Reading a minibinder interface on a DUF427 protein

The starting design is an 83-residue helical minibinder set against a DUF427 domain-containing protein from Phyllobacteriaceae. All structures and binding effects described here come from computational prediction, with no laboratory measurement behind them.

Target: MQPLAANSARHPGALTITPFNGTVTVRFSDAIVASTERAKVLHEEGHDPVFYIPFEDIYFDLLEKTNTTRRSPSKGTASYWRVHAVGGSADDFMWAYETPDTPAKAIARHGAFDPDKARIDADPAEDKRHTPHIPE

Starting design: RRFYFLSEEERERLIARIFRIALADFRARLRRAGRSGSGSITESDFEDFLRDVRRAFPHLDSDYLELIEKLLRAYFLAYLAAR

Modelled complex:
């Protein structure tokens, strides 16, 4: 879920941040913006879960940080990035809490992506006994 | 542009990052193949994957891409040896 607009009067919901066991890949058009085996899932009461991807697994050359920011009562201030690829661009494509408030500290240096603009594919990992023969 | 002025250390970090991103995607493809009726990734599937990698990083210097492809092929060969 994107950060709430500044005019929201909602109380902060309970937050849980857990590792996702598997791969999350983010695309814009044909470009891979991110792919990671270390995503986290942010669960917030009353909101859909959100994948957060570590910055080190994000291809920032496609991204431009903008002056857009939005305040979340529970997480802090989000910064926003625009994406550029062959055939187009999209504003507010990625956001991140660069100095998150304490309940969200586990997603520091992680980016989240707008599901209406990004293609987000999640592939859960199985027990290693179910997927033998994959080199590490 | 930024690629034009990268130090050797910056260049190495960029290559490692893109390799890691591409590898994570390939490992997901391996897991999907293991769950499907095919059970494995063929050489033809790997060549299709490399084609996708070339399209996925459209601003990447061709020398960087060549190195990344060599590393991915080494990984694929290890996969073939292990199955």
């Amino acid at each position: 879920m994107q950060p709430l607009a500044a005019n929201s009067a909602r109380h902060p919901g309970a937050l849980t941040i857990t590792p996702f066991n598997g791969t999350v890949t983010v695309r814009f058009s044909d470009a891979i913006v991110a792919s990671t085996e270390r995503a986290k899932v942010l669960h917030e009461e009353g909101h859909d879960p959100v994948f957060y991807i570590p910055f080190e697994d994000i291809y920032f050359d496609l991204l431009e940080k903008t002056n857009t920011t939005r305040r979340s009562p529970s997480k802090g201030t989000a910064s926003y990035w625009r994406v550029h690829a062959v055939g187009g661009s999209a504003d507010d494509f990625m956001w991140a809490y660069e100095t998150p408030d304490t309940p969200a500290k586990a997603i520091a240096r992680h980016g989240a992506f707008d599901p209406d603009k990004a293609r987000i594919d999640a592939d859960p990992a199985e027990d290693k006994r179910h997927t033998p023969h994959i080199p590490e | 542009r930024r690629f034009y002025f990268l130090s050797e250390e910056e260049r190495e970090r960029l290559i490692a990052r893109i390799f890691r991103i591409a590898l994570a995607d390939f490992r997901a493809r391996l897991r999907r193949a293991g769950r499907s009726g095919s059970g494995s990734i063929t050489e033809s599937d790997f060549e299709d994957f490399l084609r996708d990698v070339r399209r996925a990083f459209p601003h990447l210097d061709s020398d960087y891409l060549e190195l990344i492809e060599k590393l991915l092929r080494a990984y694929f060969l290890a996969y073939l040896a292990a199955r």

The binder's first helix makes most of the contacts. Its Arg17, Ile18, Arg20 and Ile21 meet the target's Glu56–Tyr59 loop, its Ala24, Asp25 and Ala28 lie over the target's strands, and its Arg31, Arg32 and Arg35 reach the acidic target residues Glu37, Asp123 and Glu126. The second helix touches target Ile32, and the third meets the target's tail at His133 and Pro135. Each step changes the binder and is compared with the working design, the best one so far.

1. F3Y+Y75A. Binder Phe3 grazes target Tyr59 and Asp61, while binder Tyr75 rests on target Pro135 and hydrogen-bonds to its backbone. The pair comes out behind in the prediction. Neither new residue keeps a steady contact, and binder Arg27 and Tyr79 also let go of Pro135. Removing the Tyr75 ring may loosen the tail, though F3Y could contribute.

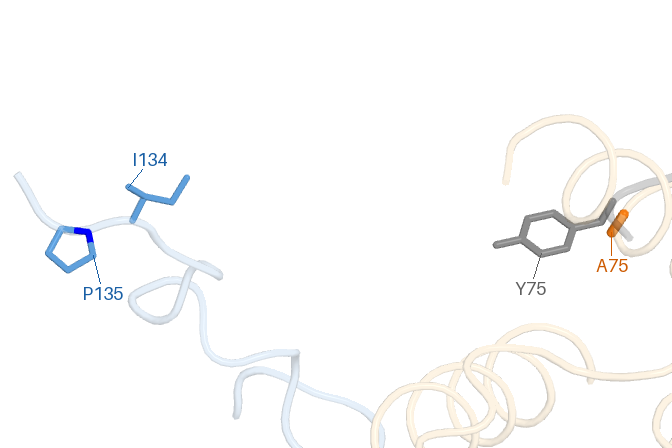
Y75A beside target Ile134 and Pro135, with the old side chain gray, the new one orange and target residues blue. The close-ups each come from a single predicted structure, whose polar contacts are dashed; a bond that most other predictions lack is treated as absent in the text.

2. F3H+R17W. The starting design still stands, with Phe3 at the edge of the interface and Arg17 hydrogen-bonded to the backbone of target Ile58. Predicted binding is far weaker. The variant has no reliable placement on the target. A rigid tryptophan may be unable to replace arginine's long, flexible hydrogen-bond donor, but the two changes cannot be separated.

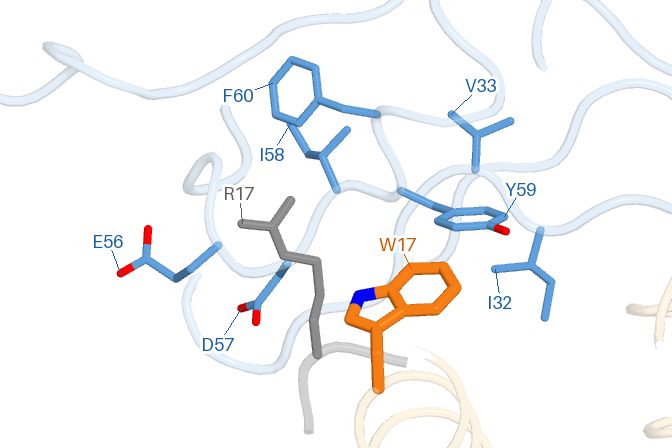
R17W near target Ile32, Val33 and Glu56–Phe60.

3. D25E+F57V. Binder Asp25 forms a salt bridge with target Arg27 and a backbone hydrogen bond to target Ser35. Binder Phe57 leans on target Tyr59. Predicted affinity decreases. Glu25 keeps both interactions and adds target Thr25 and Ile32, and Val57 still touches Tyr59. Nearby contacts shuffle, with binder Ile18 leaving Tyr59, but they offer no clear explanation.

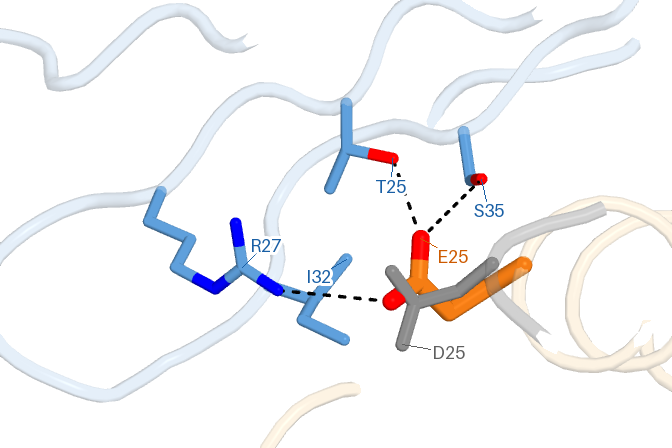
D25E with target Thr25, Arg27, Ile32 and Ser35.

4. R32F. Binder Arg32 lies against target Asp123 and forms a salt bridge with it. The change is predicted to be strongly deleterious, and no dependable bound arrangement emerges. Phenylalanine offers the carboxylate neither a positive charge nor a hydrogen-bond donor, which probably accounts for the loss.

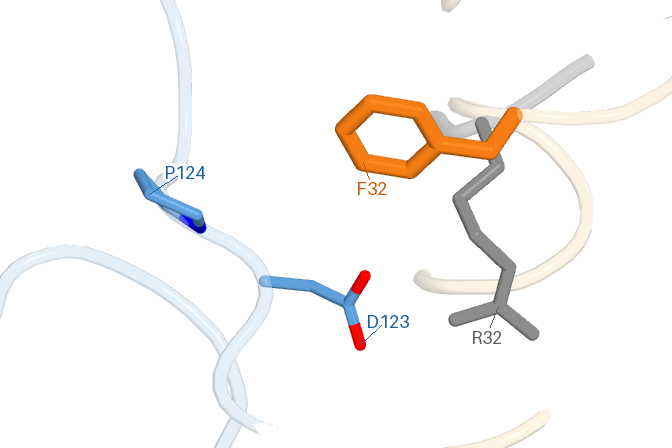
R32F overlaid on the working design's pose, near target Asp123 and Pro124.

5. R31N. Binder Arg31 hydrogen-bonds to target Thr23, pairs with Glu37 and lies on Ala125. This variant comes out behind in the prediction. Asn31 manages only a hydrogen bond to the backbone of target Pro124, and binder Arg27 and Tyr75 lose hold of Pro135. A short, neutral side chain seems unable to span arginine's partners.

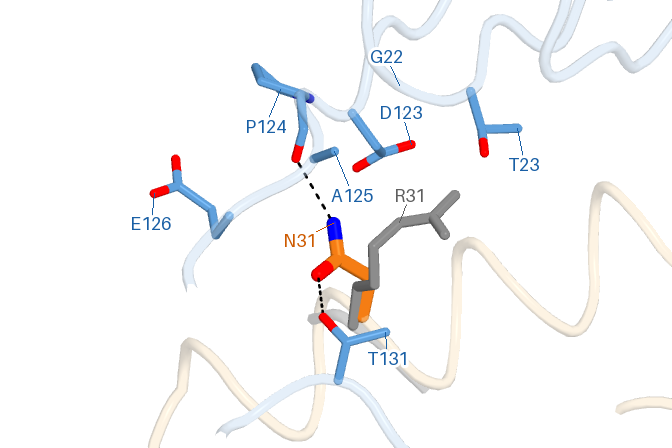
R31N among target Gly22, Thr23, Asp123–Glu126 and Thr131.

6. R83K. The binder's terminal arginine rests against target His133. With lysine there, predicted binding is weaker. Lys83 finds no lasting partner, and binder Arg27 and Leu30 lose target Ile134. Since the charge is unchanged, arginine's flat guanidinium group may be what suits the histidine ring.

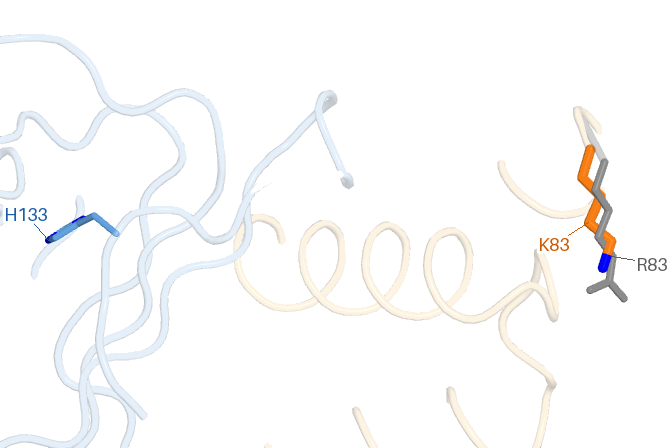
R83K beside target His133.

7. D52Y+H59G. Binder Asp52 has no steady target contact, and binder His59 only brushes target Tyr59 and Leu62. Predicted affinity increases, and this becomes the working design. Tyr52 lightly touches target Ile32, while Gly59 makes no lasting contact. The first helix gains target Ala34, Glu37 and Thr25, although it gives up contacts with the tail. Removing a negative charge near an acidic target, or freeing the loop with glycine, may let the binder settle better, but neither change is tested alone.

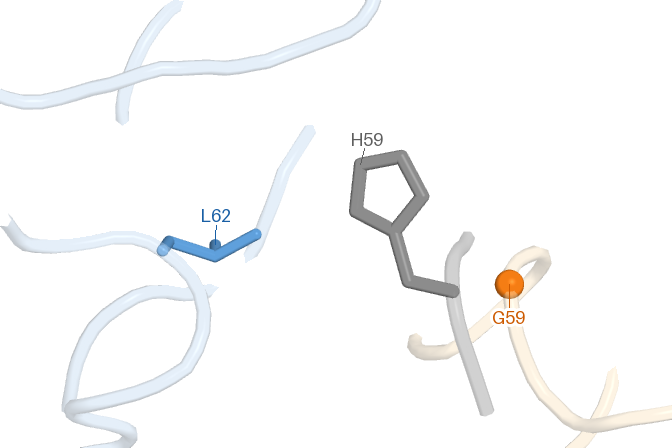
H59G near target Leu62.

8. A56S. In the new working design, binder Ala56 makes only light contact with target Ile32. Serine is predicted to be deleterious. Ser56 sits against Ile32 with a hydrogen bond between their backbones, and binder Tyr52 gains a bond to target Arg27, while binder Ile21 loses target Ala34. These mixed shifts do not settle the cause. A hydroxyl may simply be costly beside a hydrophobic residue.

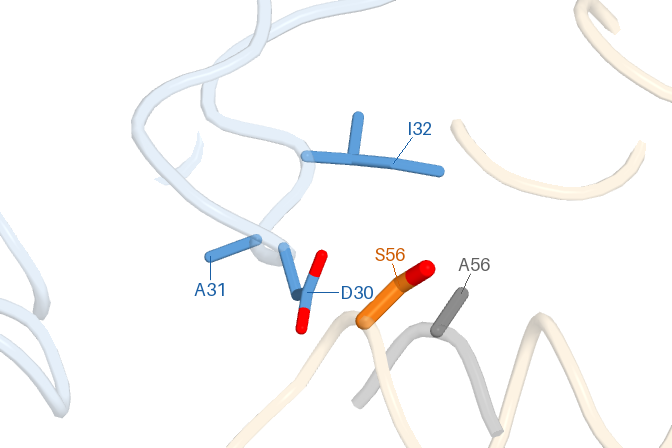
A56S with target Asp30, Ala31 and Ile32.

9. I21F. Binder Ile21 nestles among target Ile32, Ala34, Ser35, Asp57, Ile58 and Tyr59. Predicted affinity decreases sharply, and the variant cannot be placed with confidence. Phenylalanine is also hydrophobic, so the likely problem is shape: this enclosed site appears to fit isoleucine closely.

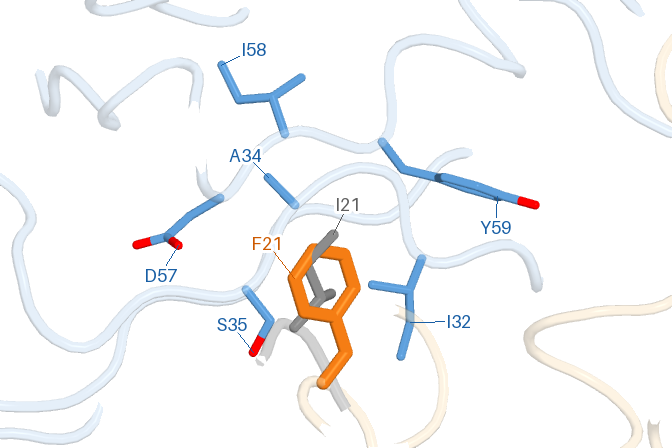
I21F among target Ile32, Ala34, Ser35 and Asp57–Tyr59.

10. R17L+A56Y. Binder Arg17 now hydrogen-bonds to the backbones of target Phe55, Glu56 and Ile58, and binder Ala56 grazes target Ile32. The pair comes out far behind in the prediction, with no trustworthy complex to inspect. Leucine's side chain cannot donate those bonds, and tyrosine may crowd Ile32. Either could be responsible.

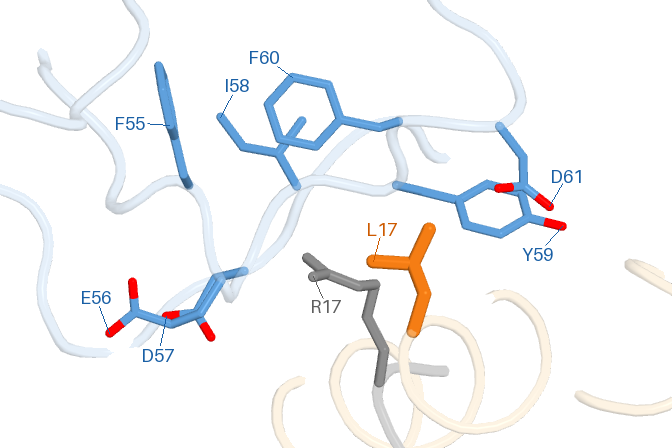
R17L overlaid on the working design's pose, along target Phe55–Asp61.

11. R20H+D25N. Binder Arg20 bonds to the backbone of target Glu56, while binder Asp25 engages target Thr25, Arg27 and Ser35. Predicted binding is much weaker, and the binder's position becomes uncertain. Histidine has less reach than arginine, and asparagine lacks the charge for a salt bridge with Arg27, so both changes plausibly cost something.

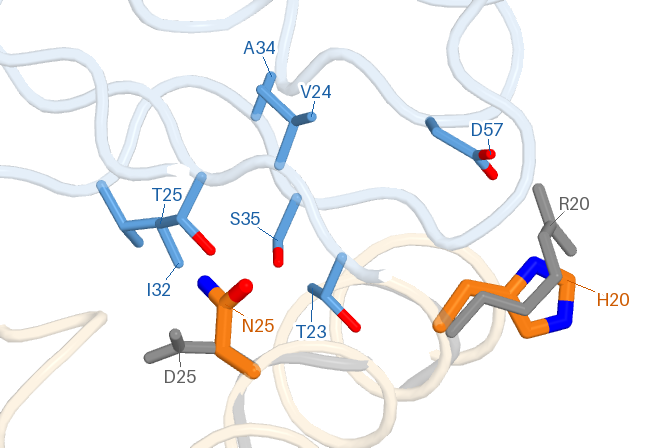
R20H and D25N overlaid on the working design's pose, near target Thr25, Ile32, Ser35 and Asp57.

12. A28S. Binder Ala28 sits against target Thr23 and Asp123. The change is predicted to be beneficial and joins the working design. Ser28 keeps the Thr23 contact and hydrogen-bonds to Asp123, though binder Ala24 loses target Glu37. The hydroxyl probably helps by giving the carboxylate a partner while adding little bulk.

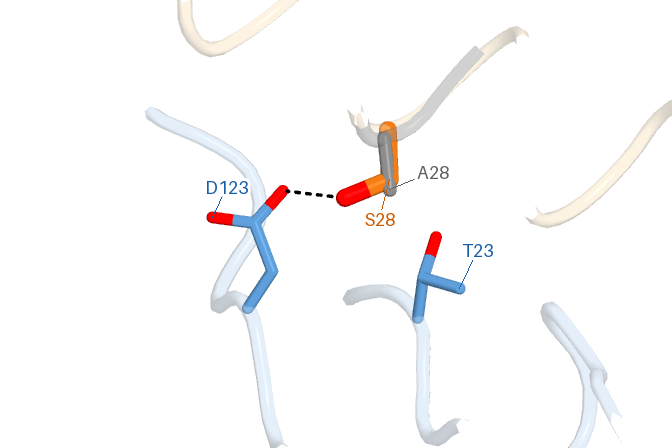
A28S with target Thr23 and Asp123.

13. A24L. Binder Ala24 lies on target Ser35 and Thr36. Predicted affinity decreases steeply. Leu24 keeps both contacts and reaches target Glu37, but the backbone hydrogen bond from binder Asp25 to Ser35 disappears. The larger side chain probably props the helix away from the strand, so touching more of the target need not mean fitting it better.

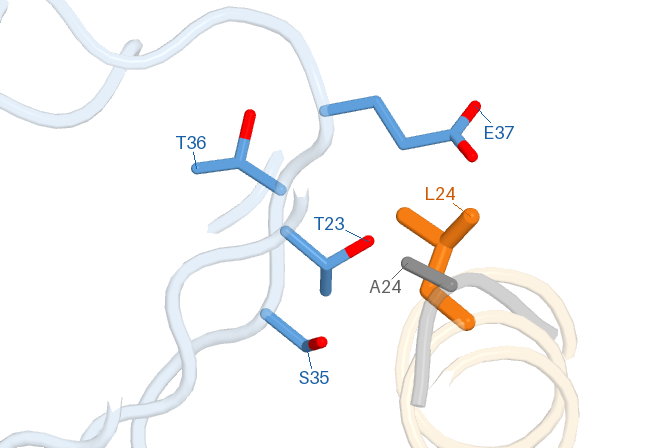
A24L with target Thr23, Ser35, Thr36 and Glu37.

14. I21L+R55A. Binder Ile21 contacts target Ser35 and Asp57–Tyr59, and binder Arg55 just reaches target Asp30. Together the changes are predicted to be highly deleterious, leaving no convincing bound pose. Leucine matches isoleucine in size but branches differently, which fits the shape requirement suggested by step 9. Losing the charge near Asp30 may also matter.

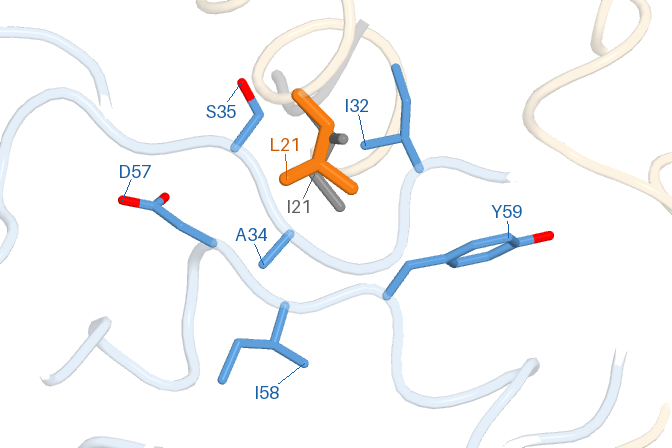
I21L among target Ile32, Ala34, Ser35 and Asp57–Tyr59.

15. R17E+R31I. Binder Arg17 rests on target Glu56, while binder Arg31 hydrogen-bonds to target Thr23, pairs with Asp123 and covers Ala125. Predicted binding is far weaker, and no well-defined complex forms. Glu17 would bring a negative charge to an acidic loop, and Ile31 cannot make arginine's polar contacts. Their shares of the loss are unknown.

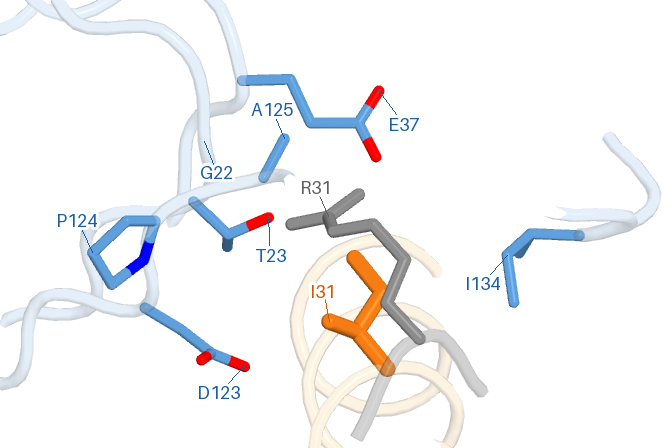
R31I near target Thr23, Glu37, Asp123–Ala125 and Ile134.

16. S28E. Binder Ser28 touches target Thr23 and hydrogen-bonds to Asp123. Glutamate comes out far behind in the prediction. Glu28 touches both residues but puts its negative charge next to Asp123, and binder Arg31 loses its bonds to Thr23 and Asp123. Repulsion and added bulk probably disrupt a spot that accommodates alanine and serine.

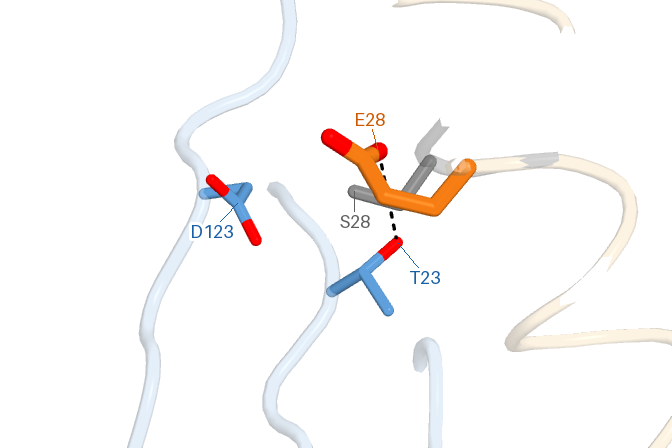
S28E with target Thr23 and Asp123.

17. I18V+R32K. Binder Ile18 lies against target Tyr59, and binder Arg32 against target Asp123. The pair comes out ahead in the prediction, and both changes are carried forward. Val18 retains Tyr59, while Lys32 stays on Asp123 and adds a salt bridge to target Asp121. That bridge is a plausible source of the gain and agrees with the need for charge suggested by step 4, although valine may contribute too.

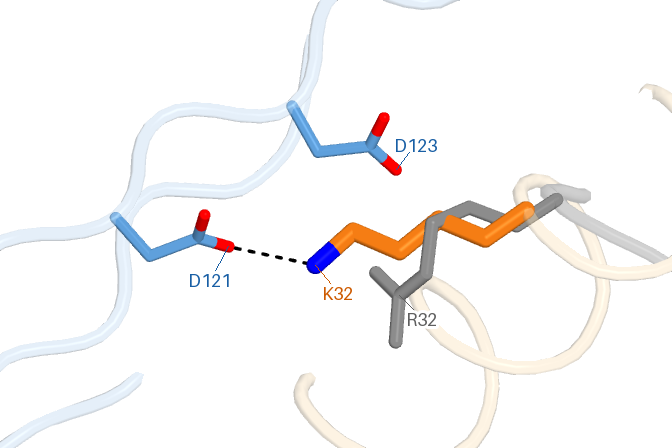
R32K with target Asp121 and Asp123.

18. R55K+A56T. Binder Arg55 now forms a salt bridge with target Asp30, and binder Ala56 sits on target Ile32, with a hydrogen bond between their backbones. Predicted affinity decreases. Lys55 has no steady partner. Thr56 still touches Ile32 and bonds to its backbone, but binder Phe57 loses Ile32 and binder Pro58 loses target Ala31. The missing salt bridge or threonine's extra bulk could each weaken this edge.

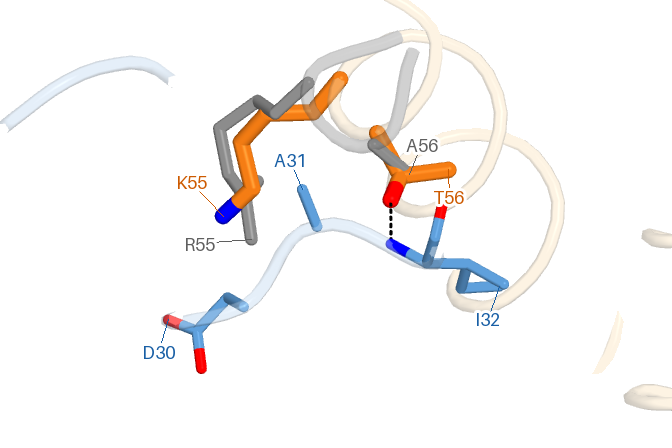
R55K and A56T with target Asp30, Ala31 and Ile32.

The best design overall is the one from step 17. It carries I18V+A28S+R32K+D52Y+H59G, has a confidently modelled interface, and shows far stronger predicted binding than the start.

Final design: RRFYFLSEEERERLIARVFRIALADFRSRLRKAGRSGSGSITESDFEDFLRYVRRAFPGLDSDYLELIEKLLRAYFLAYLAAR

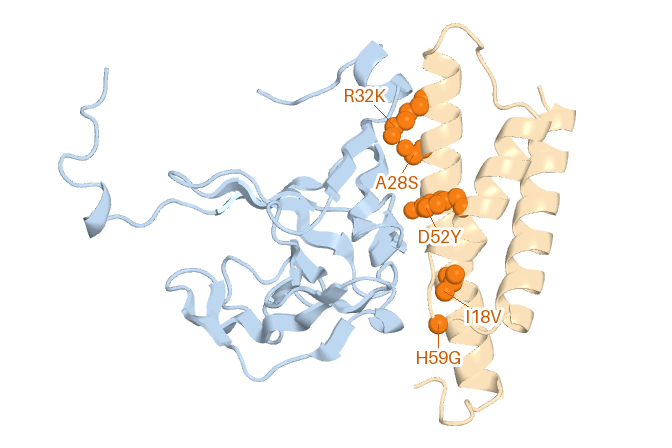
The whole final complex, with the target pale blue, the binder pale orange and side chains that differ from the start as orange spheres.

The predictions favor a closely fitted first helix. At binder position 21 they favor isoleucine, between the target's Ser35 strand and Tyr59 loop, with a branched hydrophobic residue at 18 against Tyr59. Positions 24 and 28 do best small: alanine over target Ser35 and Thr36, and serine donating to target Asp123.

Around these, the predictions favor complementary charges. Binder Arg31, Lys32 and Arg35 serve the target's acidic patch at Glu37, Asp121 and Asp123, and binder Asp25 pairs with target Arg27. Arg17 and Arg20 bond to the backbone of the target's Glu56–Ile58 loop, though they and Asp25 are only ever changed alongside another residue.

On the second helix, the favored design has Tyr52 and Ala56 against target Ile32 and Arg55 paired with target Asp30, followed by glycine at 59. The target's tail seems to help the starting design, but the final interface does without it.

The predictions argue against reshaping position 21, adding bulk at 24 or 56, placing an acid at 28, and removing the positive charge at 31 or 32. Even swaps that preserve charge can fall behind, so the shape and reach of a side chain need as much attention as its chemical class.